# Pairing a minibinder with the strand edge of a DUF5680 domain

An exposed β-strand edge poses an awkward chemical problem. Its backbone amides and carbonyls are content with water, so a binder has to replace those hydrogen bonds in register while fitting its side chains against the neighbouring surface. Here the edge belongs to a DUF5680 domain-containing protein from the Terrabacteria group, and the binder is an 85-residue miniprotein. Every structure and binding effect described here, however plausible, is a prediction and has not been measured.

Target sequence: MVSTNSLAQLNQFIVQAKAATYVGDGQTTTPSRTNSHDLAFHAGEFSYLDSYFGGTDFIGQEVVYEHEEPIWAMNYYGRILTPNPAPIGQNRL

Starting binder: MTPFIFEVSVTQLRKGGSAYSGTFTIYFDENGKVIKVEFKSDRSKRERDGVREDLSELLEAIESKPSKDEESLMQKAMALTPFVQ

Here is the predicted structure of the unmutated complex.
């Protein structure tokens, strides 16, 4: 039985984690890769880790663990489209 | 007034589920408030205006601490891409 409640619990935790890391005071944690930007959040049985490179152009991954088992992961890459950051097409690692 | 626009391509995988991919486009006004969030998934061609209702607390937090520099807006854009299928 795949429960709508367990998916809803995961979604609620992810929203809570993003509020605490990107919007709140943030919990920077030890880089998992040289010079990566890492953010972490823990509540109850769930843990969240986000690790990325870049600034306005960026690449990274978010993972949620239940206890120590990864149960959700998301790769992402993004970029600013406007304003154009530079006429020379800067890369921002 | 020049909006700030971010594009975020995502692929998510959850235990017991299939991989799910899509692209968010997040529009901010000149003051850093969210104008629109569009989402286009690999599985459907739907566009989604606005922010999901289950993100209203997150949006309130984002808008209660305004910052307009591009790195802060990037972090807000990343916050607005949580999508579990």
């Amino acid at each position: 039985m795949v429960s709508t409640n367990s998916l809803a619990q995961l979604n609620q935790f992810i929203v809570q984690a993003k509020a605490a890391t990107y919007v709140g005071d943030g919990q920077t944690t030890t880089p998992s890769r040289t010079n990566s930007h890492d953010l972490a959040f823990h509540a109850g049985e769930f843990s969240y880790l986000d690790s990325y490179f870049g600034g306005t152009d960026f690449i990274g991954q978010e993972v949620v663990y239940e206890h120590e088992e990864p149960i959700w992961a998301m790769n992402y890459y993004g970029r600013i489209l406007t304003p154009n950051p530079a006429p020379i097409g800067q890369n921002r690692l | 007034m020049t909006p700030f626009i971010f594009e975020v391509s995502v692929t998510q995988l959850r235990k017991g589920g299939s991989a799910y991919s899509g692209t968010f486009t997040i529009y901010f006004d000149e003051n850093g408030k969210v104008i629109k969030v569009e989402f286009k998934s690999d599985r459907s061609k739907r566009e989604r205006d606005g922010v999901r209702e289950d993100l209203s607390e997150l949006l309130e937090a984002i808008e209660s601490k305004p910052s307009k520099d591009e790195e802060s807006l990037m972090q807000k854009a990343m916050a607005l891409t949580p999508f579990v299928q």

The binder's first strand runs antiparallel to the target's, with binder I5, E7, S9, T11, L13 and K15 pairing with target L81, R79, Y77, N75, A73 and I71. The binder's first helix lies along the target helix bearing N11, V15 and K18, and its second reaches target Y22 and F58. Each design is built on, and compared with, the best so far, which I call the template. Swaps always refer to binder residues.

## The paired strand and the second helix

The design with V8→I and Q75→F is predicted to bind about as tightly as the template. On the binder strand, isoleucine keeps valine's contact with target F58 and extends to G78. On the second helix, phenylalanine lies against target Y22, as glutamine did, and also reaches Y52. Both swaps bring more hydrocarbon to an aromatic surface, but binder Q12 loses its hydrogen bond to target W72, and there is no net benefit.

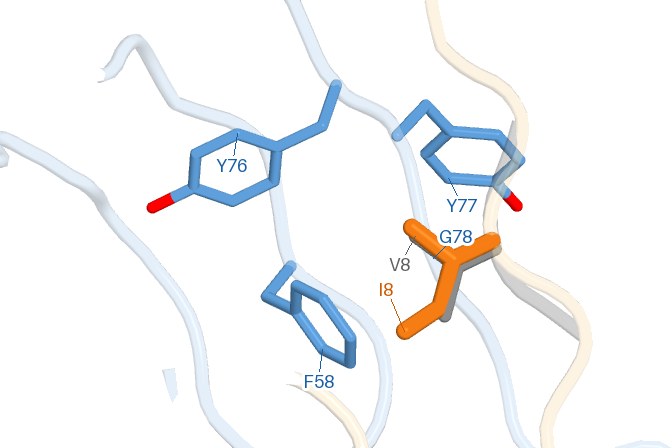
The V8→I swap near target F58, Y76, Y77 and G78, with the old side chain gray, the new one orange and target residues blue. The close-ups each come from a single predicted structure, whose polar contacts are dashed; the description keeps to bonds found in a majority of the models.

With S9→K and Q75→L introduced, the computed affinity holds steady. Lysine preserves the backbone pairing with target Y77 but gives up serine's packing against that residue, while leucine takes over the contact with target Y22. That tyrosine seems to accept polar and nonpolar neighbours alike.

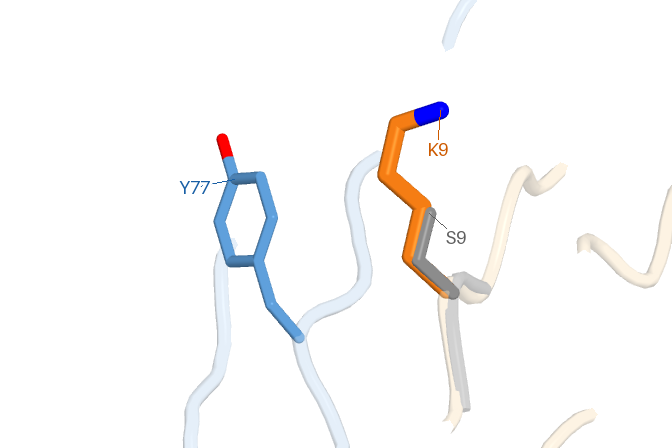
The S9→K swap opposite target Y77.

Given I5→V, the binder performs like the template in the prediction. Valine, another β-branched residue suited to a strand, still pairs with and rests on target L81, and it adds backbone hydrogen bonding to T82. Isoleucine's extra carbon appears dispensable, and the starting sequence remains the template.

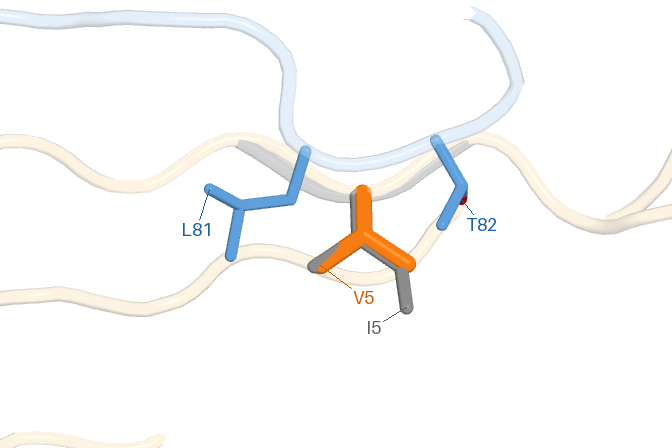
The I5→V swap beside target L81 and T82.

## Around target W72 and M74

The Q12→D design's modelled affinity probably sinks below the template's. Glutamine, on the paired strand, hydrogen-bonds to target W72 and lies across W72 and M74, whereas aspartate only grazes target I71. The whole pose moves: binder P3 replaces I5 opposite target L81, and binder E7 loses its pairing with target R79. I infer that a charge held so close to the backbone suits this nonpolar patch poorly, and the strand slips out of register.

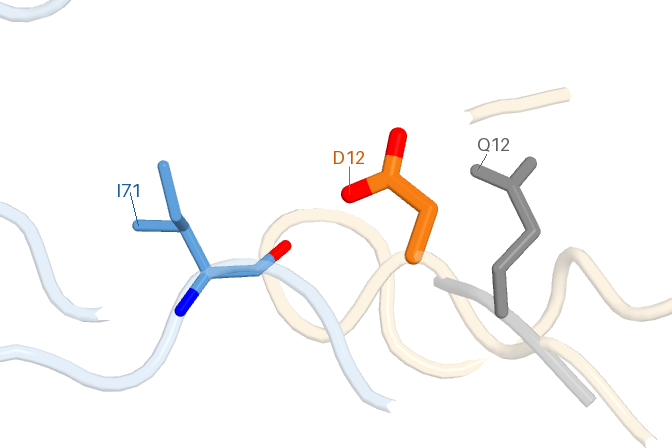
The Q12→D swap near target I71, with the old binder laid onto the new pose.

Combining Q12→E with K65→R, the binder keeps its predicted affinity. Glutamate reproduces glutamine's hydrogen bond and packing, and the arginine, in a binder loop, settles against target V23, which lysine only skimmed. In this combination a negative charge is tolerated at position 12, perhaps because the extra methylene lets the carboxylate reach past the nonpolar surface.

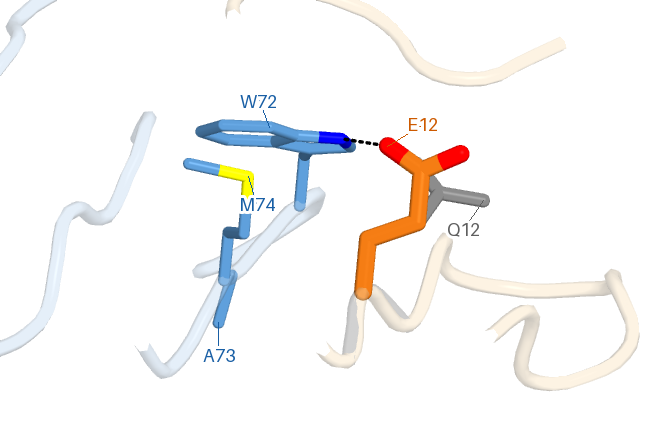
The Q12→E swap facing target W72, A73 and M74.

The L13→K design is expected to bind about as well as the template. Leucine and lysine both meet target A73 through the backbone alone. Side chains alternate faces along a strand, so position 13 points away from the patch that position 12 occupies, which may explain the indifference.

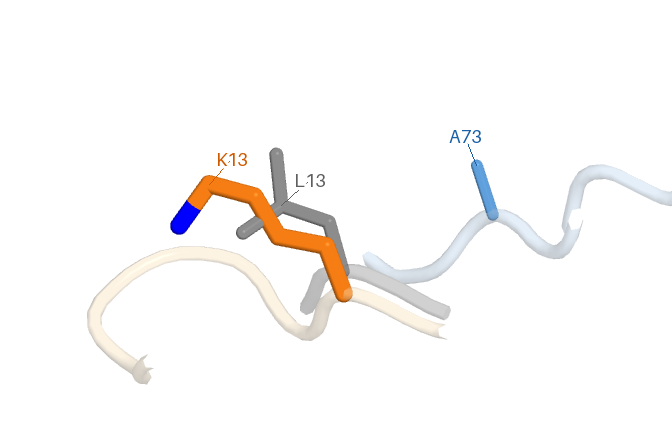
The L13→K swap opposite target A73.

With R14→P and M74→A in place, the predicted affinity rises. Near the end of the binder strand, arginine lay against target L7 and W72, while proline only brushes I71 and W72. On the second helix, alanine retains methionine's contacts with target T56 and F58 but not G55. Proline may stiffen the strand's exit, and alanine may let the helix sit more comfortably, but the contacts offer no clear explanation and neither swap can be credited alone. Both go into the template.

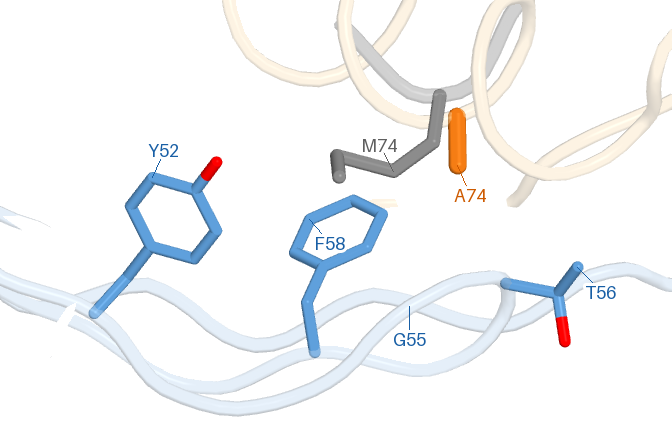
The M74→A swap near target Y52, G55, T56 and F58.

Tried on this new template, L13→K again performs like its parent in the model. The backbone pairing with target A73 is unchanged. Farther off, binder I62 and K76 pick up target Y22 as binder M78 lets go of it, a reshuffling with no evident benefit.

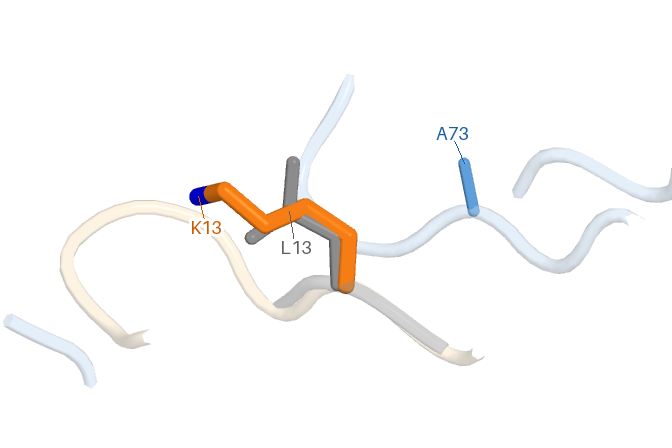
The L13→K swap on the updated template, opposite target A73.

## The flanks and the strand's inner face

The S67→A design's computed affinity probably stays level with the template's. In the template, this serine in the loop between the binder helices has no consistent partner, and alanine makes only glancing contact with target L93. Its hydroxyl seems to contribute little in this setting.

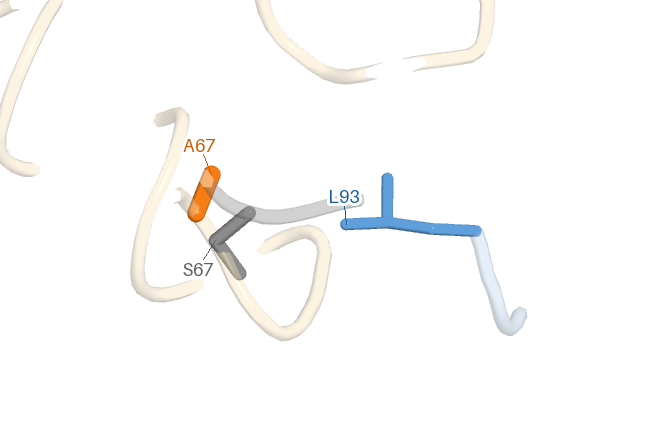
The S67→A swap near target L93.

With F6→L and R52→V, the binder loses a great deal of predicted affinity. Leucine still meets target I80, as phenylalanine did, but valine on the first helix cannot replace arginine's hydrogen bond to target N11. The binder's N-terminal residues also lose their packing on target T82 and P83. The smaller side chain at position 6 may support that end of the strand less well, or the lost polar contact may matter. This design cannot separate the two.

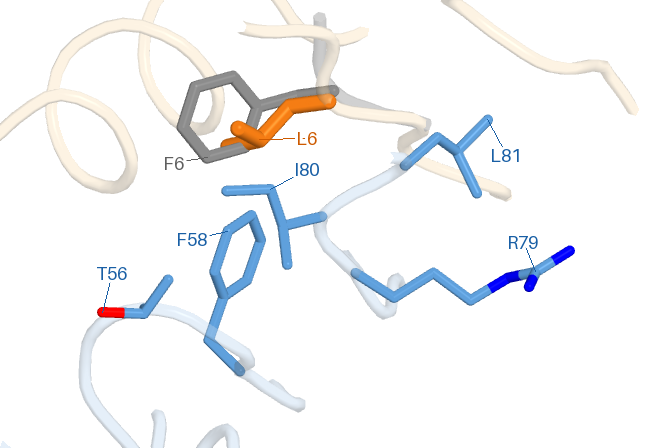
The F6→L swap among target T56, F58, R79, I80 and L81.

The Q12→A design is predicted to bind more tightly than the template. By this stage glutamine packs against target W72 and M74 without its earlier hydrogen bond, and a methyl group is enough to touch both. Around it, binder Y20 gains a hydrogen bond to target W72, binder V10 reaches target Y76, and binder D54 meets target V15. My reading is that removing an underused polar side chain lets the surfaces settle together. Alanine is carried forward.

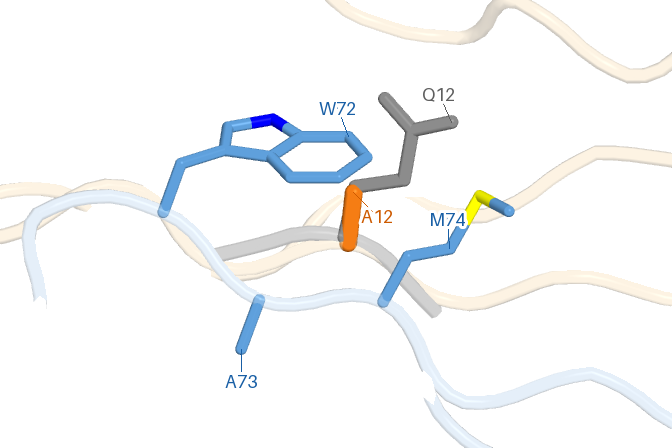
The Q12→A swap facing target W72, A73 and M74.

Once F4→Y and G17→F are introduced, the modelled affinity falls. Phenylalanine at the start of the binder strand rested on target P83, whereas tyrosine scarcely reaches T82. The new ring at loop position 17 finds target V2 and L7, where glycine had no regular partner. Meanwhile, binder V8, V10 and A12 lose their contacts with target G78, Y76 and W72, respectively. Changes at the two ends seem to loosen the middle of the strand, though either swap could be responsible.

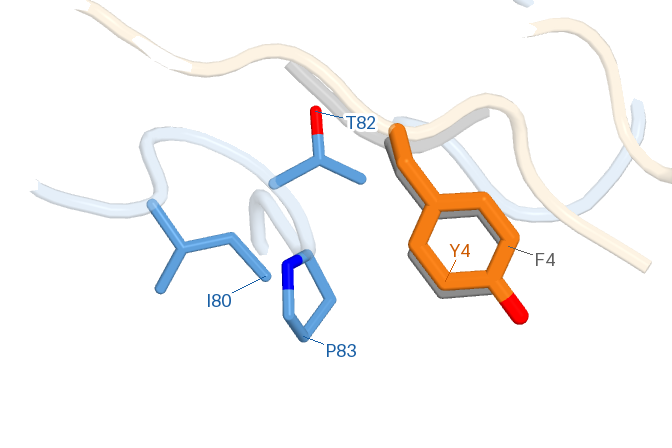
The F4→Y swap near target I80, T82 and P83.

With A12→I, the binder falls far short of the template in the prediction. Isoleucine touches target W72 and M74 just as alanine does, but binder V10 leaves target Y76, and the hydrogen bonds from binder Y20 to target W72 and binder D54 to target N11 disappear. Hydrophobicity alone is evidently not enough. A branch next to the backbone probably props the surfaces apart, whereas the longer glutamine and glutamate could bend aside.

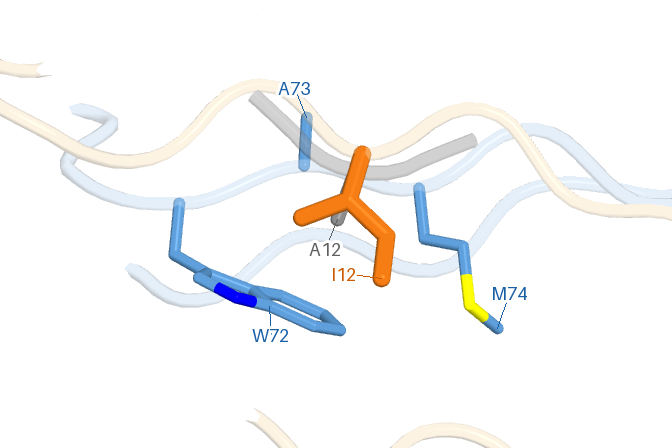
The A12→I swap facing target W72, A73 and M74.

## The strand's outer face and the adjoining pockets

On its own, S9→K probably leaves the computed affinity level with the template's. This time lysine keeps both the backbone pairing and the packing with target Y77. Its methylenes can lie along a ring while the charge stays in water, which may be why it is tolerated.

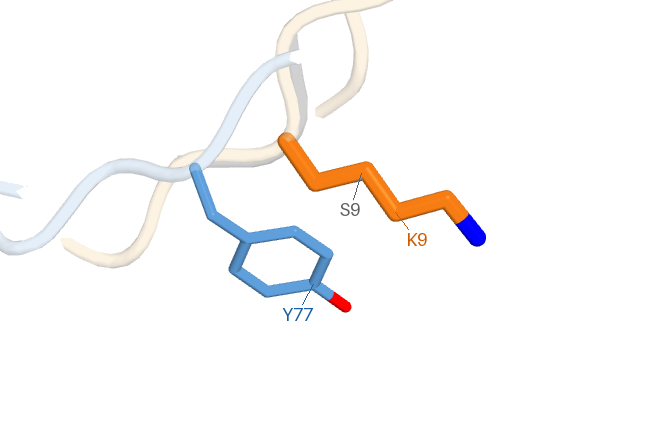
The S9→K swap alone, beside target Y77.

The E7→W design keeps its predicted affinity. Glutamate formed a salt bridge with target R79 and touched L81. Tryptophan gives up the salt bridge but spreads over target Y77, R79 and L81, with the backbone pairing intact. Aromatic packing seems a fair exchange for an exposed ion pair, although some contacts with target Y76 and V15 are lost elsewhere.

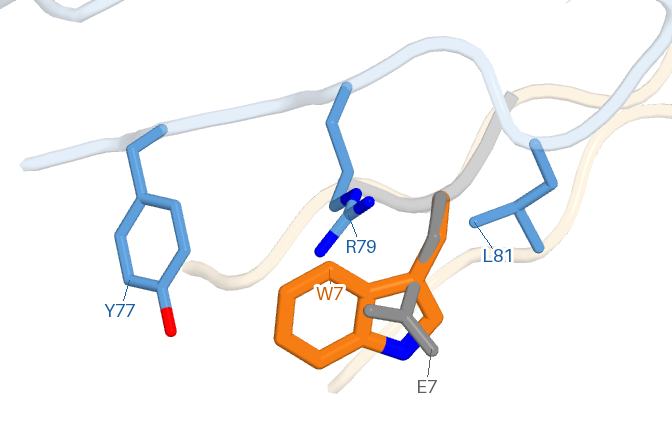
The E7→W swap against target Y77, R79 and L81.

The design with L13→K and M78→K is expected to bind about as tightly as the template. Position 13 again pairs with target A73 through its backbone. On the second helix, lysine keeps methionine's backbone hydrogen bond to target K18 and its place among Y52, F58 and Y76, and adds a salt bridge to target D50. The cost of taking a charge out of water plausibly cancels that gain.

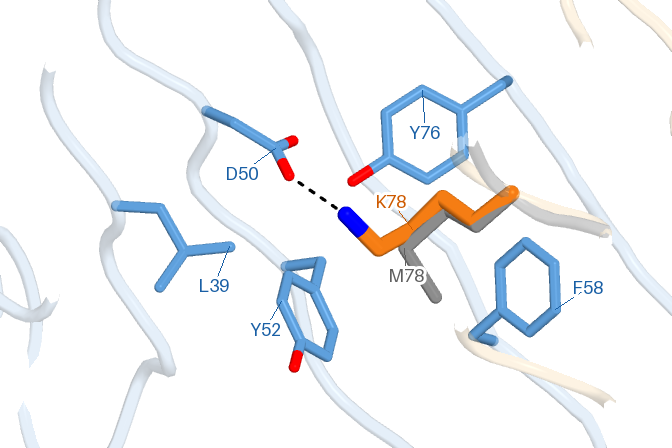
The M78→K swap among target L39, D50, Y52, F58 and Y76.

With E7→Q and A12→R introduced, the predicted affinity drops steeply. Glutamine keeps the backbone pairing with target R79 and the contact with L81, but loses the salt bridge. Arginine lies on target W72 and M74 as alanine did, yet binder V10 and Y20 lose their contacts with target Y76 and W72, as they did with isoleucine. I suspect the bulky cation at position 12. However, glutamine at position 7 lacks tryptophan's compensating surface and may share the blame.

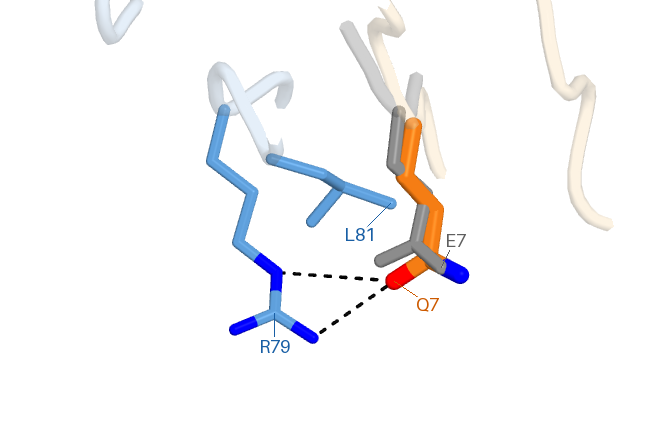
The E7→Q swap beside target R79 and L81.

## What this surface asks of a binder

The best design carries Q12→A, R14→P and M74→A, and is predicted to bind far better than the starting binder, with a confidently modelled interface.

Final binder: MTPFIFEVSVTALPKGGSAYSGTFTIYFDENGKVIKVEFKSDRSKRERDGVREDLSELLEAIESKPSKDEESLAQKAMALTPFVQ

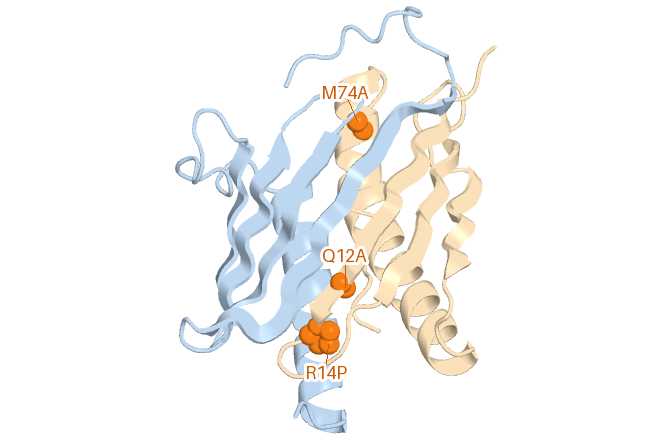
The final complex, with the target pale blue, the binder pale orange and side chains that differ from the start shown as orange spheres.

The predictions favor a strand held in register along target I71 to T82. Its odd-numbered positions, from binder 5 to 15, pair through the backbone, and several allow latitude: isoleucine or valine at 5, glutamate or tryptophan at 7, serine or lysine at 9, and leucine or lysine at 13.

On the other face, the favored design sets nonpolar binder F4, F6, V8 and V10 against target P83, I80, F58 and M74. Position 12 does best with alanine, which appears to leave room for binder Y20 to reach target W72. Proline at 14 and alanine at 74 are supported as a pair. From the helices, binder L58 and I62 cover the target's helical surface between V15 and V23, binder D54 hydrogen-bonds to target N11, and position 78 offers a long, flexible chain to target Y52, F58 and Y76.

The predictions argue against aspartate or isoleucine at binder position 12, and against the combinations E7→Q with A12→R, F6→L with R52→V, and F4→Y with G17→F. Overall, they favor a close fit along the paired strand over extra bulk or added contacts at its margins.